User: How can a small helical binder suit a site where oily side chains lie beside positive charges, histidines and exposed backbone? The target is a DinB-like domain-containing protein from Bacillaceae, and the minibinder has 79 residues.

Target sequence: MLFQQLSFVRMRTLAALDATREDMADVQPEGFQNTIRWNLGHIYTAQENLIHRFIGEEPTLPAHYVELFNANTNPSMWEASPPSLQELRENLAEQTERLKQTFQGRLYEEGDKPFQLGENVTFTTLAEIVNFTIWHEGLHQGTITALKRAQGEEQLFATTTKK

Starting binder: SNKYTWVEEGLDFIIETYNNGHGLTKKEGQAEARELLQAFLDTLSKEEVEAAIEYGKKNLKDPGMKFVYEYAKEYLKNQ

Computed backbone of the complex, before any changes:
Amino acid sequence: MLFQQLSFVRMRTLAALDATREDMADVQPEGFQNTIRWNLGHIYTAQENLIHRFIGEEPTLPAHYVELFNANTNPSMWEASPPSLQELRENLAEQTERLKQTFQGRLYEEGDKPFQLGENVTFTTLAEIVNFTIWHEGLHQGTITALKRAQGEEQLFATTTKK
Amino acid sequence: SNKYTWVEEGLDFIIETYNNGHGLTKKEGQAEARELLQAFLDTLSKEEVEAAIEYGKKNLKDPGMKFVYEYAKEYLKNQ
Repeated sequence: MLFQQLSFVRMRTLAALDATREDMADVQPEGFQNTIRWNLGHIYTAQENLIHRFIGEEPTLPAHYVELFNANTNPSMWEASPPSLQELRENLAEQTERLKQTFQGRLYEEGDKPFQLGENVTFTTLAEIVNFTIWHEGLHQGTITALKRAQGEEQLFATTTKK
Repeated sequence: SNKYTWVEEGLDFIIETYNNGHGLTKKEGQAEARELLQAFLDTLSKEEVEAAIEYGKKNLKDPGMKFVYEYAKEYLKNQ
């Protein structure tokens, strides 16, 4: 069930990416703190970091993703060249199946320390962290659609009718 | 790997909240990040709070990293 939800939210992220032109990916409209390209890279990078590091492992990230897409970054401060939307798509599409194959039998594992969110929310199992990354991706997917609407786009998501 | 990897990952979520708001206004996100940071630091040993200070110090140009640096220093003084 959990990886079905993870796959579903990723399918929606990829549909949003597929409706994104390169010339709109780096536009930062007034009132926004980031861009479509940053949100797509951050979804990938944050999920990789959260899942692996919660259980004491280190992710292998593509070149420059830490400098471009970690929580302490924003596109206005970029010094490295960002990946193309095509590269991001390939990484995002690959990520879900790899994480499923690696972790679906390990969801019971506990982190060395809980993930504490304020006074009342504590996550202790990998299952809870994976579930948290689903919420986190959905939040950034919503930001992507808002960025598109701010640019006047009518198609937020590509259709999935390929045969 | 670094024995403070999870401390840094918890801080990264708080830094993101400070910088990007997570669906809140910038001012609201900064207020929430303060509450999250207090609660997170309360789960840490003194040595781990020192690691949080060093982590924030790595990029004082980033508003969220600077926030962590300054808050964790003040937090440690009150211990």

Model: It has to cover nonpolar surface while giving buried polar groups partners to replace water. In the starting model, binder helix 1 runs past target Leu50, Arg53, Phe54 and Phe115 toward target His42, His136 and His140. Binder helix 2 lies against the target strand spanning Phe115 to Gly118.

All structures and binding effects here are computed judgments of a modelled interface, not measurements. Each candidate carries one or more swaps in the binder and is compared with the baseline, the best design so far.

User: What does Trp6→His do in helix 1?

Model: It is predicted to stabilize the complex, and His6 enters the baseline. Tryptophan rests against target Arg53, Phe54 and Phe115, whereas the smaller histidine meets target Lys113. Binder Glu9 shifts from target Leu50 to Phe115, and binder Phe40 gains target Gln116. Removing the bulky ring may let its neighbours settle differently.

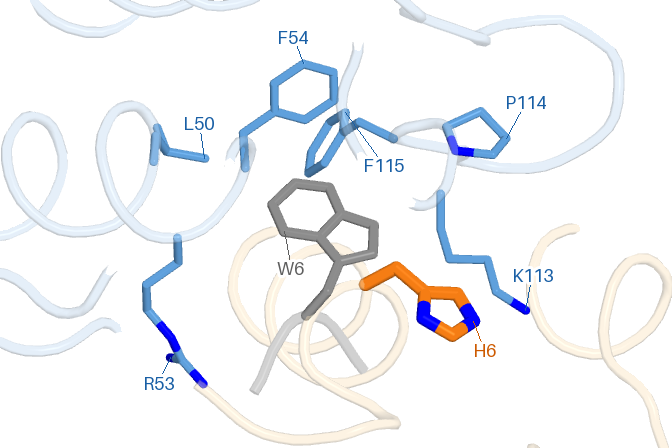
Trp6→His, with the old side chain gray, the new one orange and target residues blue, including Arg53, Phe54, Lys113 and Phe115. Throughout, dashed lines are the polar contacts of just the one model drawn; some don't hold up in repeat predictions, and the text doesn't count them.

User: And Asn20→Tyr, at the far end of that helix?

Model: Computed binding goes down, so Asn20 stays. Asparagine hydrogen-bonds to target Asn34 and touches Trp38. Tyrosine lies against target Gln33, Asn34 and Trp38 and bonds to the Thr73 backbone, but gives up the Asn34 bond. That loss, or the ring's bulk, may outweigh the added contact.

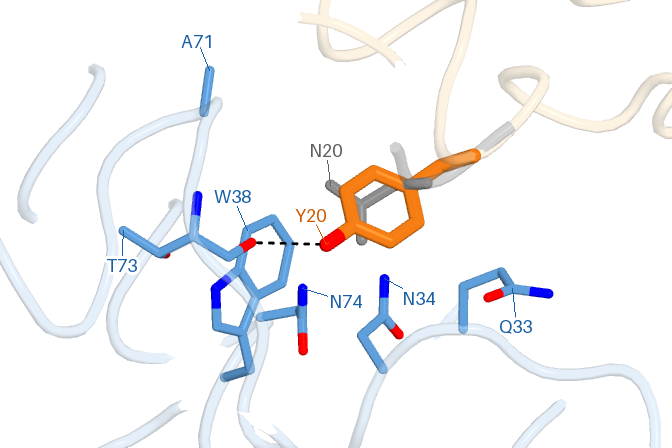
Asn20→Tyr beside target Gln33, Asn34, Trp38 and Thr73.

User: How does Glu16→Tyr fare, one turn back?

Model: It is expected to be a far weaker binder and is dropped. Glu16 hydrogen-bonds to target His42, His136 and His140, while the variant has no reliably predicted placement. A compact carboxylate can accept hydrogen bonds from several directions, which a large ring with one hydroxyl probably cannot match.

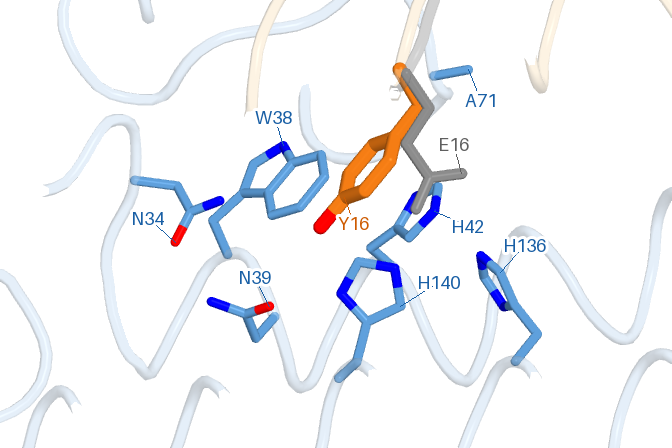
Glu16→Tyr, overlaid on the earlier design's pose, with target His42, His136 and His140.

User: What about Glu9→Leu, also in helix 1?

Model: Computed binding goes up sharply, and Leu9 joins His6 in the baseline. Glutamate forms a salt bridge with target Arg53 and touches Phe115. Leucine forfeits the bridge but nestles among target Leu50, Arg53, Phe54 and Phe115. This spot seems to act as a hydrophobic pocket, where stripping water from a charge costs more than the salt bridge repays.

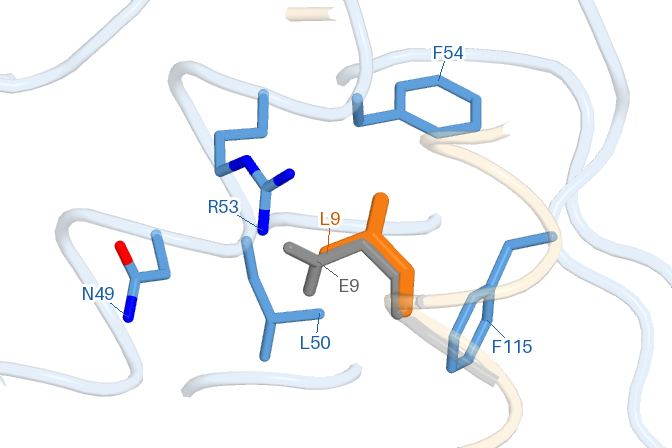
Glu9→Leu among target Leu50, Arg53, Phe54 and Phe115.

User: What happens with Asp12→Pro/Thr43→Asn, in helices 1 and 2?

Model: The pair is predicted to destabilize the complex greatly, and neither is kept. Position 12 still touches target Ala71, while position 43 trades contact with target Gly118 for a hydrogen bond to Gln116. Binder Ile15 loses target Asn72, and binder Asn19 loses its bond to the target Ala71 backbone. Proline lacks a backbone amide hydrogen and may distort helix 1, though this candidate cannot separate the swaps.

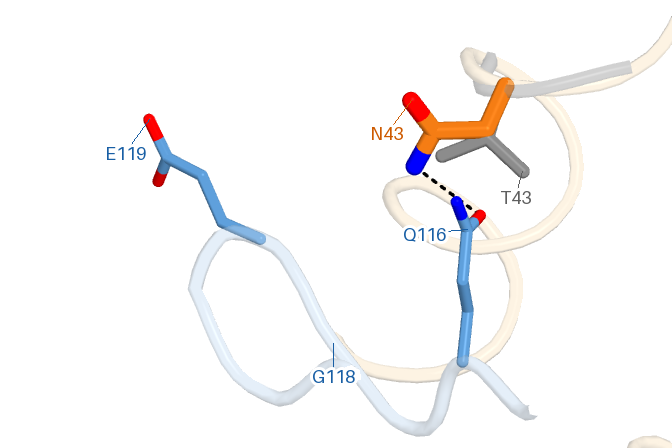
Thr43→Asn near target Gln116, Gly118 and Glu119.

User: How about Leu9→Phe?

Model: This candidate is expected to be a much weaker binder, so leucine remains. Phenylalanine retains target Arg53, Phe54 and Phe115 but misses Leu50. Both side chains are hydrophobic, which suggests that shape matters: a broad, rigid ring may not fit where leucine does.

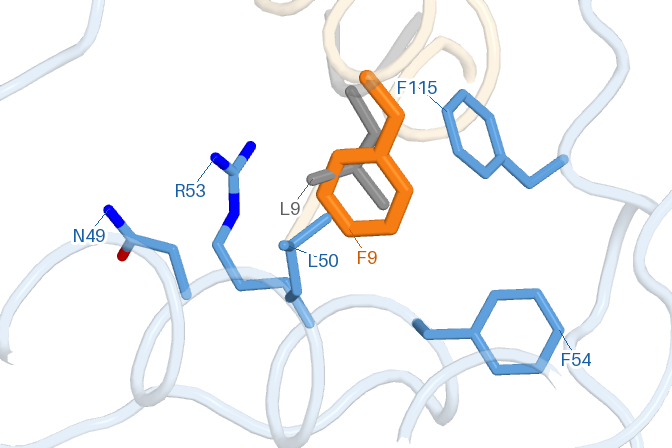
Leu9→Phe with target Leu50, Arg53, Phe54 and Phe115.

User: And Leu9→Glu/Glu48→Ala, which also involves helix 3?

Model: Computed binding goes down steeply, and the baseline holds. Beforehand, Leu9 fills its pocket and binder Glu48 only grazes target Lys113; afterward, the pose is too uncertain to read. The earlier single swap between glutamate and leucine makes position 9 the likely cause, while the effect of Ala48 remains unknown.

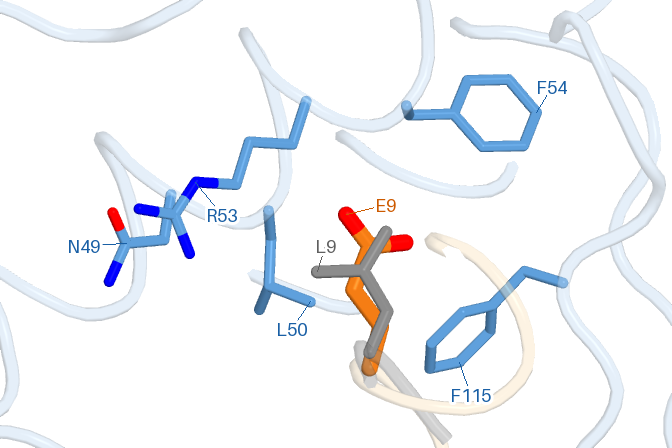
Leu9→Glu beside target Leu50, Arg53, Phe54 and Phe115.

User: What of Ser1→His/Ala39→Trp, at the amino terminus and in helix 2?

Model: Together they are predicted to destabilize the complex and are set aside. Ser1 makes hydrogen bonds with target Gly56 and Glu58, whereas histidine merely brushes Gly56. Tryptophan covers target Gln116, Gly118 and Glu119, where alanine hardly reaches the strand. However, binder Asn19 loses its bond to target Ala71, and binder Thr43 leaves target Gln116. The lost bonds may outweigh the new packing, but either swap could be responsible.

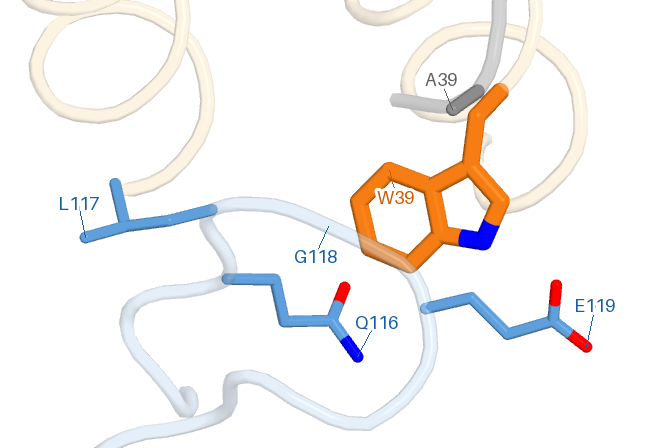
Ala39→Trp along target Gln116, Leu117, Gly118 and Glu119.

User: What does Asp12→Thr do alone?

Model: Computed binding goes down by a large margin, so Asp12 stays. Either residue touches target Ala71. Binder Glu16 gains that same contact, and binder Leu9 loses target Leu50. These small shifts do not explain so large a drop. Threonine and proline both remove a negative charge and both sit awkwardly in helices, so charge or helix geometry could matter here.

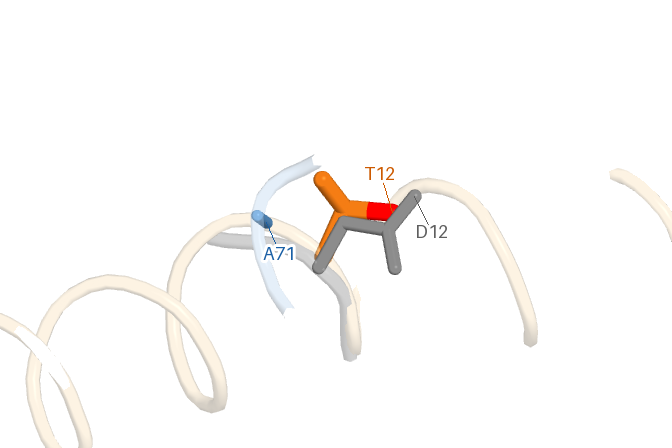
Asp12→Thr next to target Ala71.

User: And Phe40→His, in helix 2?

Model: It is expected to be a weaker binder and is not adopted. Phenylalanine leans on target Gln116, while histidine hydrogen-bonds to that residue's backbone instead. Binder Leu9 also loses target Leu50. The new polar bond may not make up for the nonpolar ring's packing.

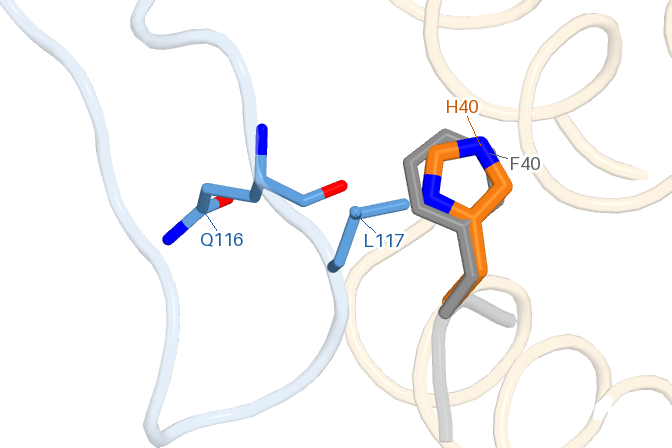
Phe40→His beside target Gln116 and Leu117.

User: How does Lys26→Arg/Pro63→Ile compare, in helices 2 and 4?

Model: Computed binding is about the same, and the baseline stands. Lysine rests on target Gln33, which arginine only skims, and position 63 has no persistent target contact with either side chain. Both positions appear peripheral.

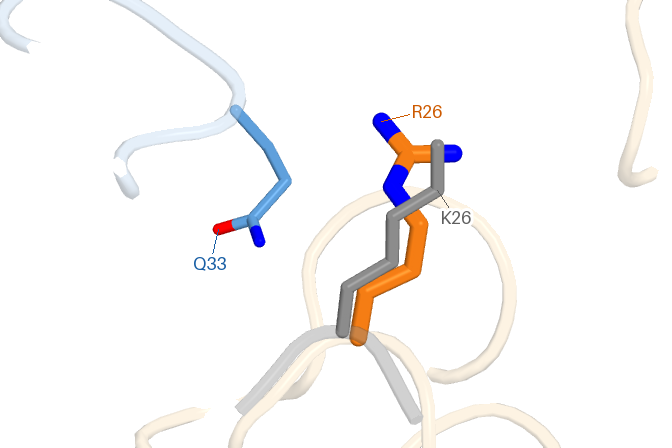
Lys26→Arg near target Gln33.

User: What about Lys26→Asn?

Model: The predicted stability of the complex is essentially unchanged, so Lys26 remains. Asparagine keeps the contact with target Gln33 and adds a hydrogen bond, perhaps worth little where water offers the same. Binder Leu9 loses target Leu50 here too, so losing that contact need not by itself bring a penalty.

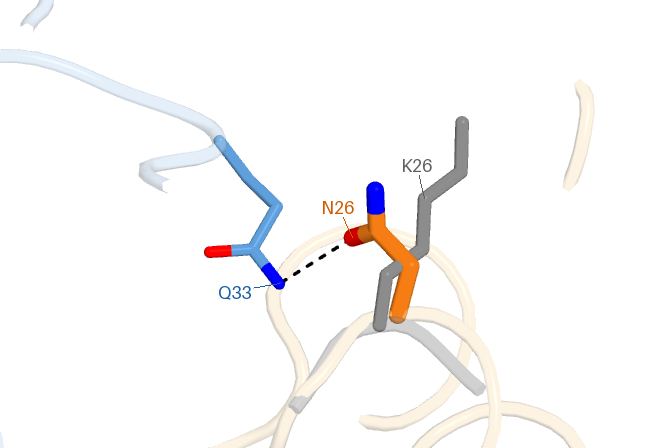
Lys26→Asn with target Gln33.

User: What comes of Gly10→Ala/Asn20→Gln, both in helix 1?

Model: The pair is predicted to stabilize the complex, and both enter the baseline. In the preceding baseline, Asn20 has only glancing contacts, whereas the longer glutamine hydrogen-bonds to target Asn34 and lies against Trp38. Ala10, like glycine, just brushes the target strand, and binder Phe40 gains target Leu117. Glutamine's reach and alanine's preference for helices could each help, but neither is isolated.

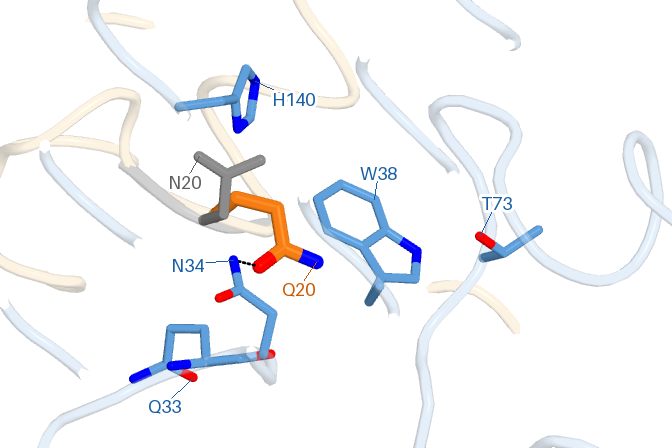
Asn20→Gln among target Gln33, Asn34, Trp38 and His140.

User: And Phe13→Arg, in the middle of that helix?

Model: Computed binding goes down, and Phe13 is retained. Its ring sits against target Leu117, Phe132 and Trp135; arginine keeps the first two but exchanges Trp135 for Phe115. Binder Ile14 takes over from Phe40 against target Leu117, and binder Asn19 loses its bond to target Ala71. Placing a charge among such nonpolar neighbours is probably costly.

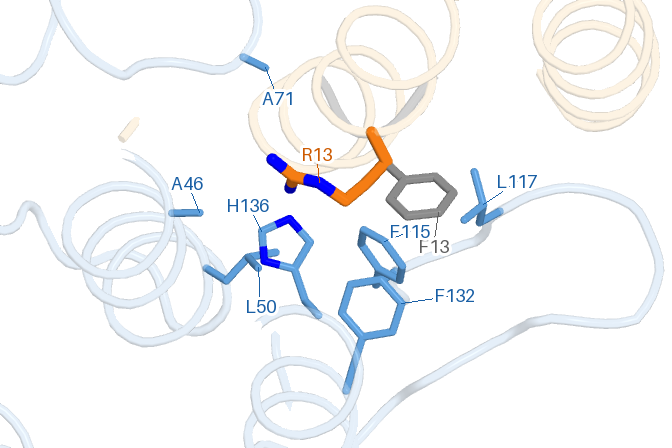
Phe13→Arg with target Phe115, Leu117 and Phe132.

User: How does Leu9→Met fare?

Model: It is expected to bind about equally well, so Leu9 stays. Methionine reaches the same target residues, Leu50, Arg53, Phe54 and Phe115, although binder Ser1 and Asn19 lose some contacts. A flexible nonpolar chain seems able to adapt to this pocket in a way that phenylalanine cannot.

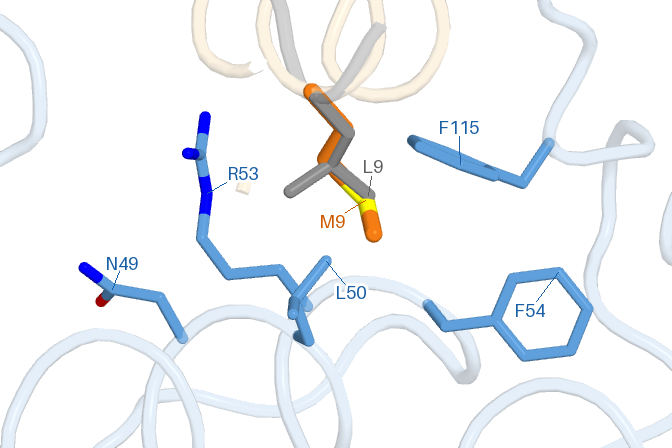
Leu9→Met among target Leu50, Arg53, Phe54 and Phe115.

User: What about Ile14→Leu, in helix 1?

Model: Computed binding holds roughly level, and the swap is not carried forward. Neither isomer touches the target consistently, so exchanging one for the other plausibly leaves the interface alone.

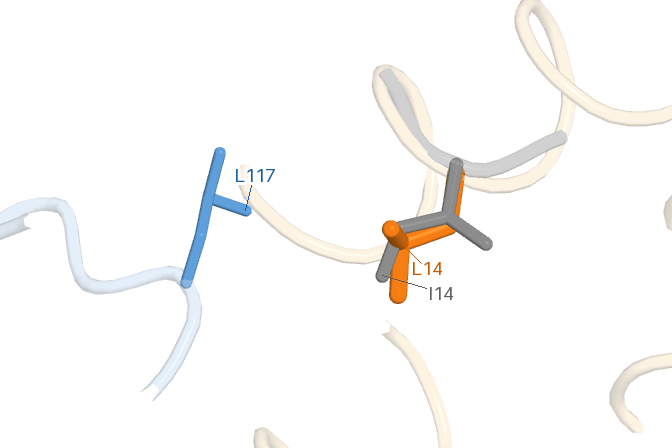
Ile14→Leu shown with target Leu117.

User: And the adjacent swaps Leu9→Asn/Ala10→Leu?

Model: They are predicted to destabilize the complex, leaving the baseline as it is. Asn9 bonds to the backbone of target Leu50 but loses leucine's contact with Phe54. Leu10 presses on target Phe115, which alanine scarcely reaches. Binder His22, Leu36 and Ala39 gain contacts, while Ser1 loses its bonds to target Glu58. A polar amide may suit the pocket poorly, though the bulkier Leu10 could also shift the helix.

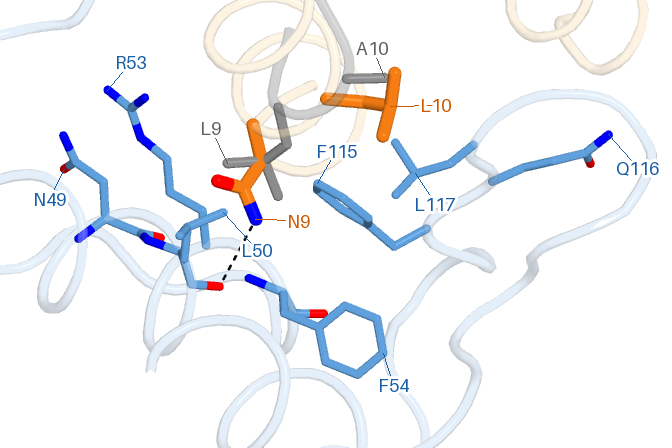
Leu9→Asn/Ala10→Leu beside target Leu50, Arg53, Phe54 and Phe115.

User: What does Thr43→Met do in helix 2?

Model: Predicted binding is much the same, so Thr43 remains. Both residues touch target Gln116 and Gly118. Methionine extends to target Glu119, while binder Phe40 loses target Leu117. The changes may offset each other, or both may matter little.

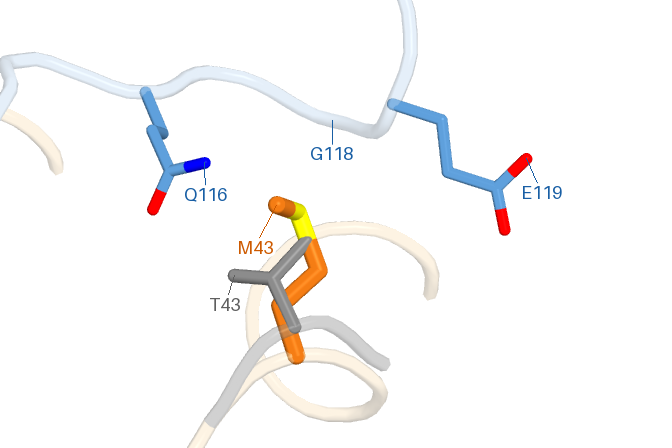
Thr43→Met along target Gln116, Gly118 and Glu119.

User: Which design ranks highest overall?

Model: The one carrying Trp6→His/Glu9→Leu/Gly10→Ala/Asn20→Gln. It is expected to be a far stronger binder than the start, and its interface is modelled with confidence.

Final binder: SNKYTHVELALDFIIETYNQGHGLTKKEGQAEARELLQAFLDTLSKEEVEAAIEYGKKNLKDPGMKFVYEYAKEYLKNQ

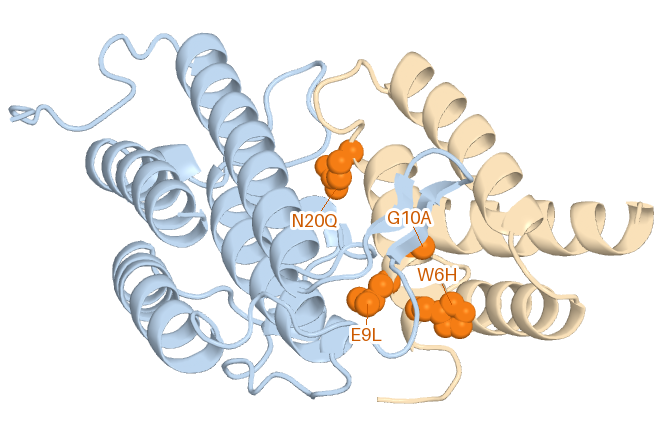
The whole final complex, with the target pale blue, the binder pale orange and side chains that differ from the start as orange spheres.

User: What does this target want from a binder, then?

Model: The predictions favor a helix that presents a nonpolar patch followed by well-placed polar groups. Binder position 9 does best with leucine or methionine against target Leu50, Arg53, Phe54 and Phe115, and binder Phe13 continues the patch against target Leu117, Phe132 and Trp135. Binder Glu16 supplies a carboxylate to the target's histidine cluster. Binder Asp12 is also strongly favored, though its contacts do not show why.

Around that core, the predictions prefer histidine to tryptophan at binder position 6, phenylalanine to histidine at 40, and Ala10 together with Gln20, whose amide reaches target Asn34. Binder positions 14, 26 and 63 tolerate the swaps tried, as 43 does methionine.

They argue against charge at binder positions 9 and 13, phenylalanine at 9, tyrosine at 16 or 20, and threonine or probably proline at 12. An extra contact or hydrogen bond often brings no computed gain, so side chains are best chosen to match the shape and polarity of the surface they face.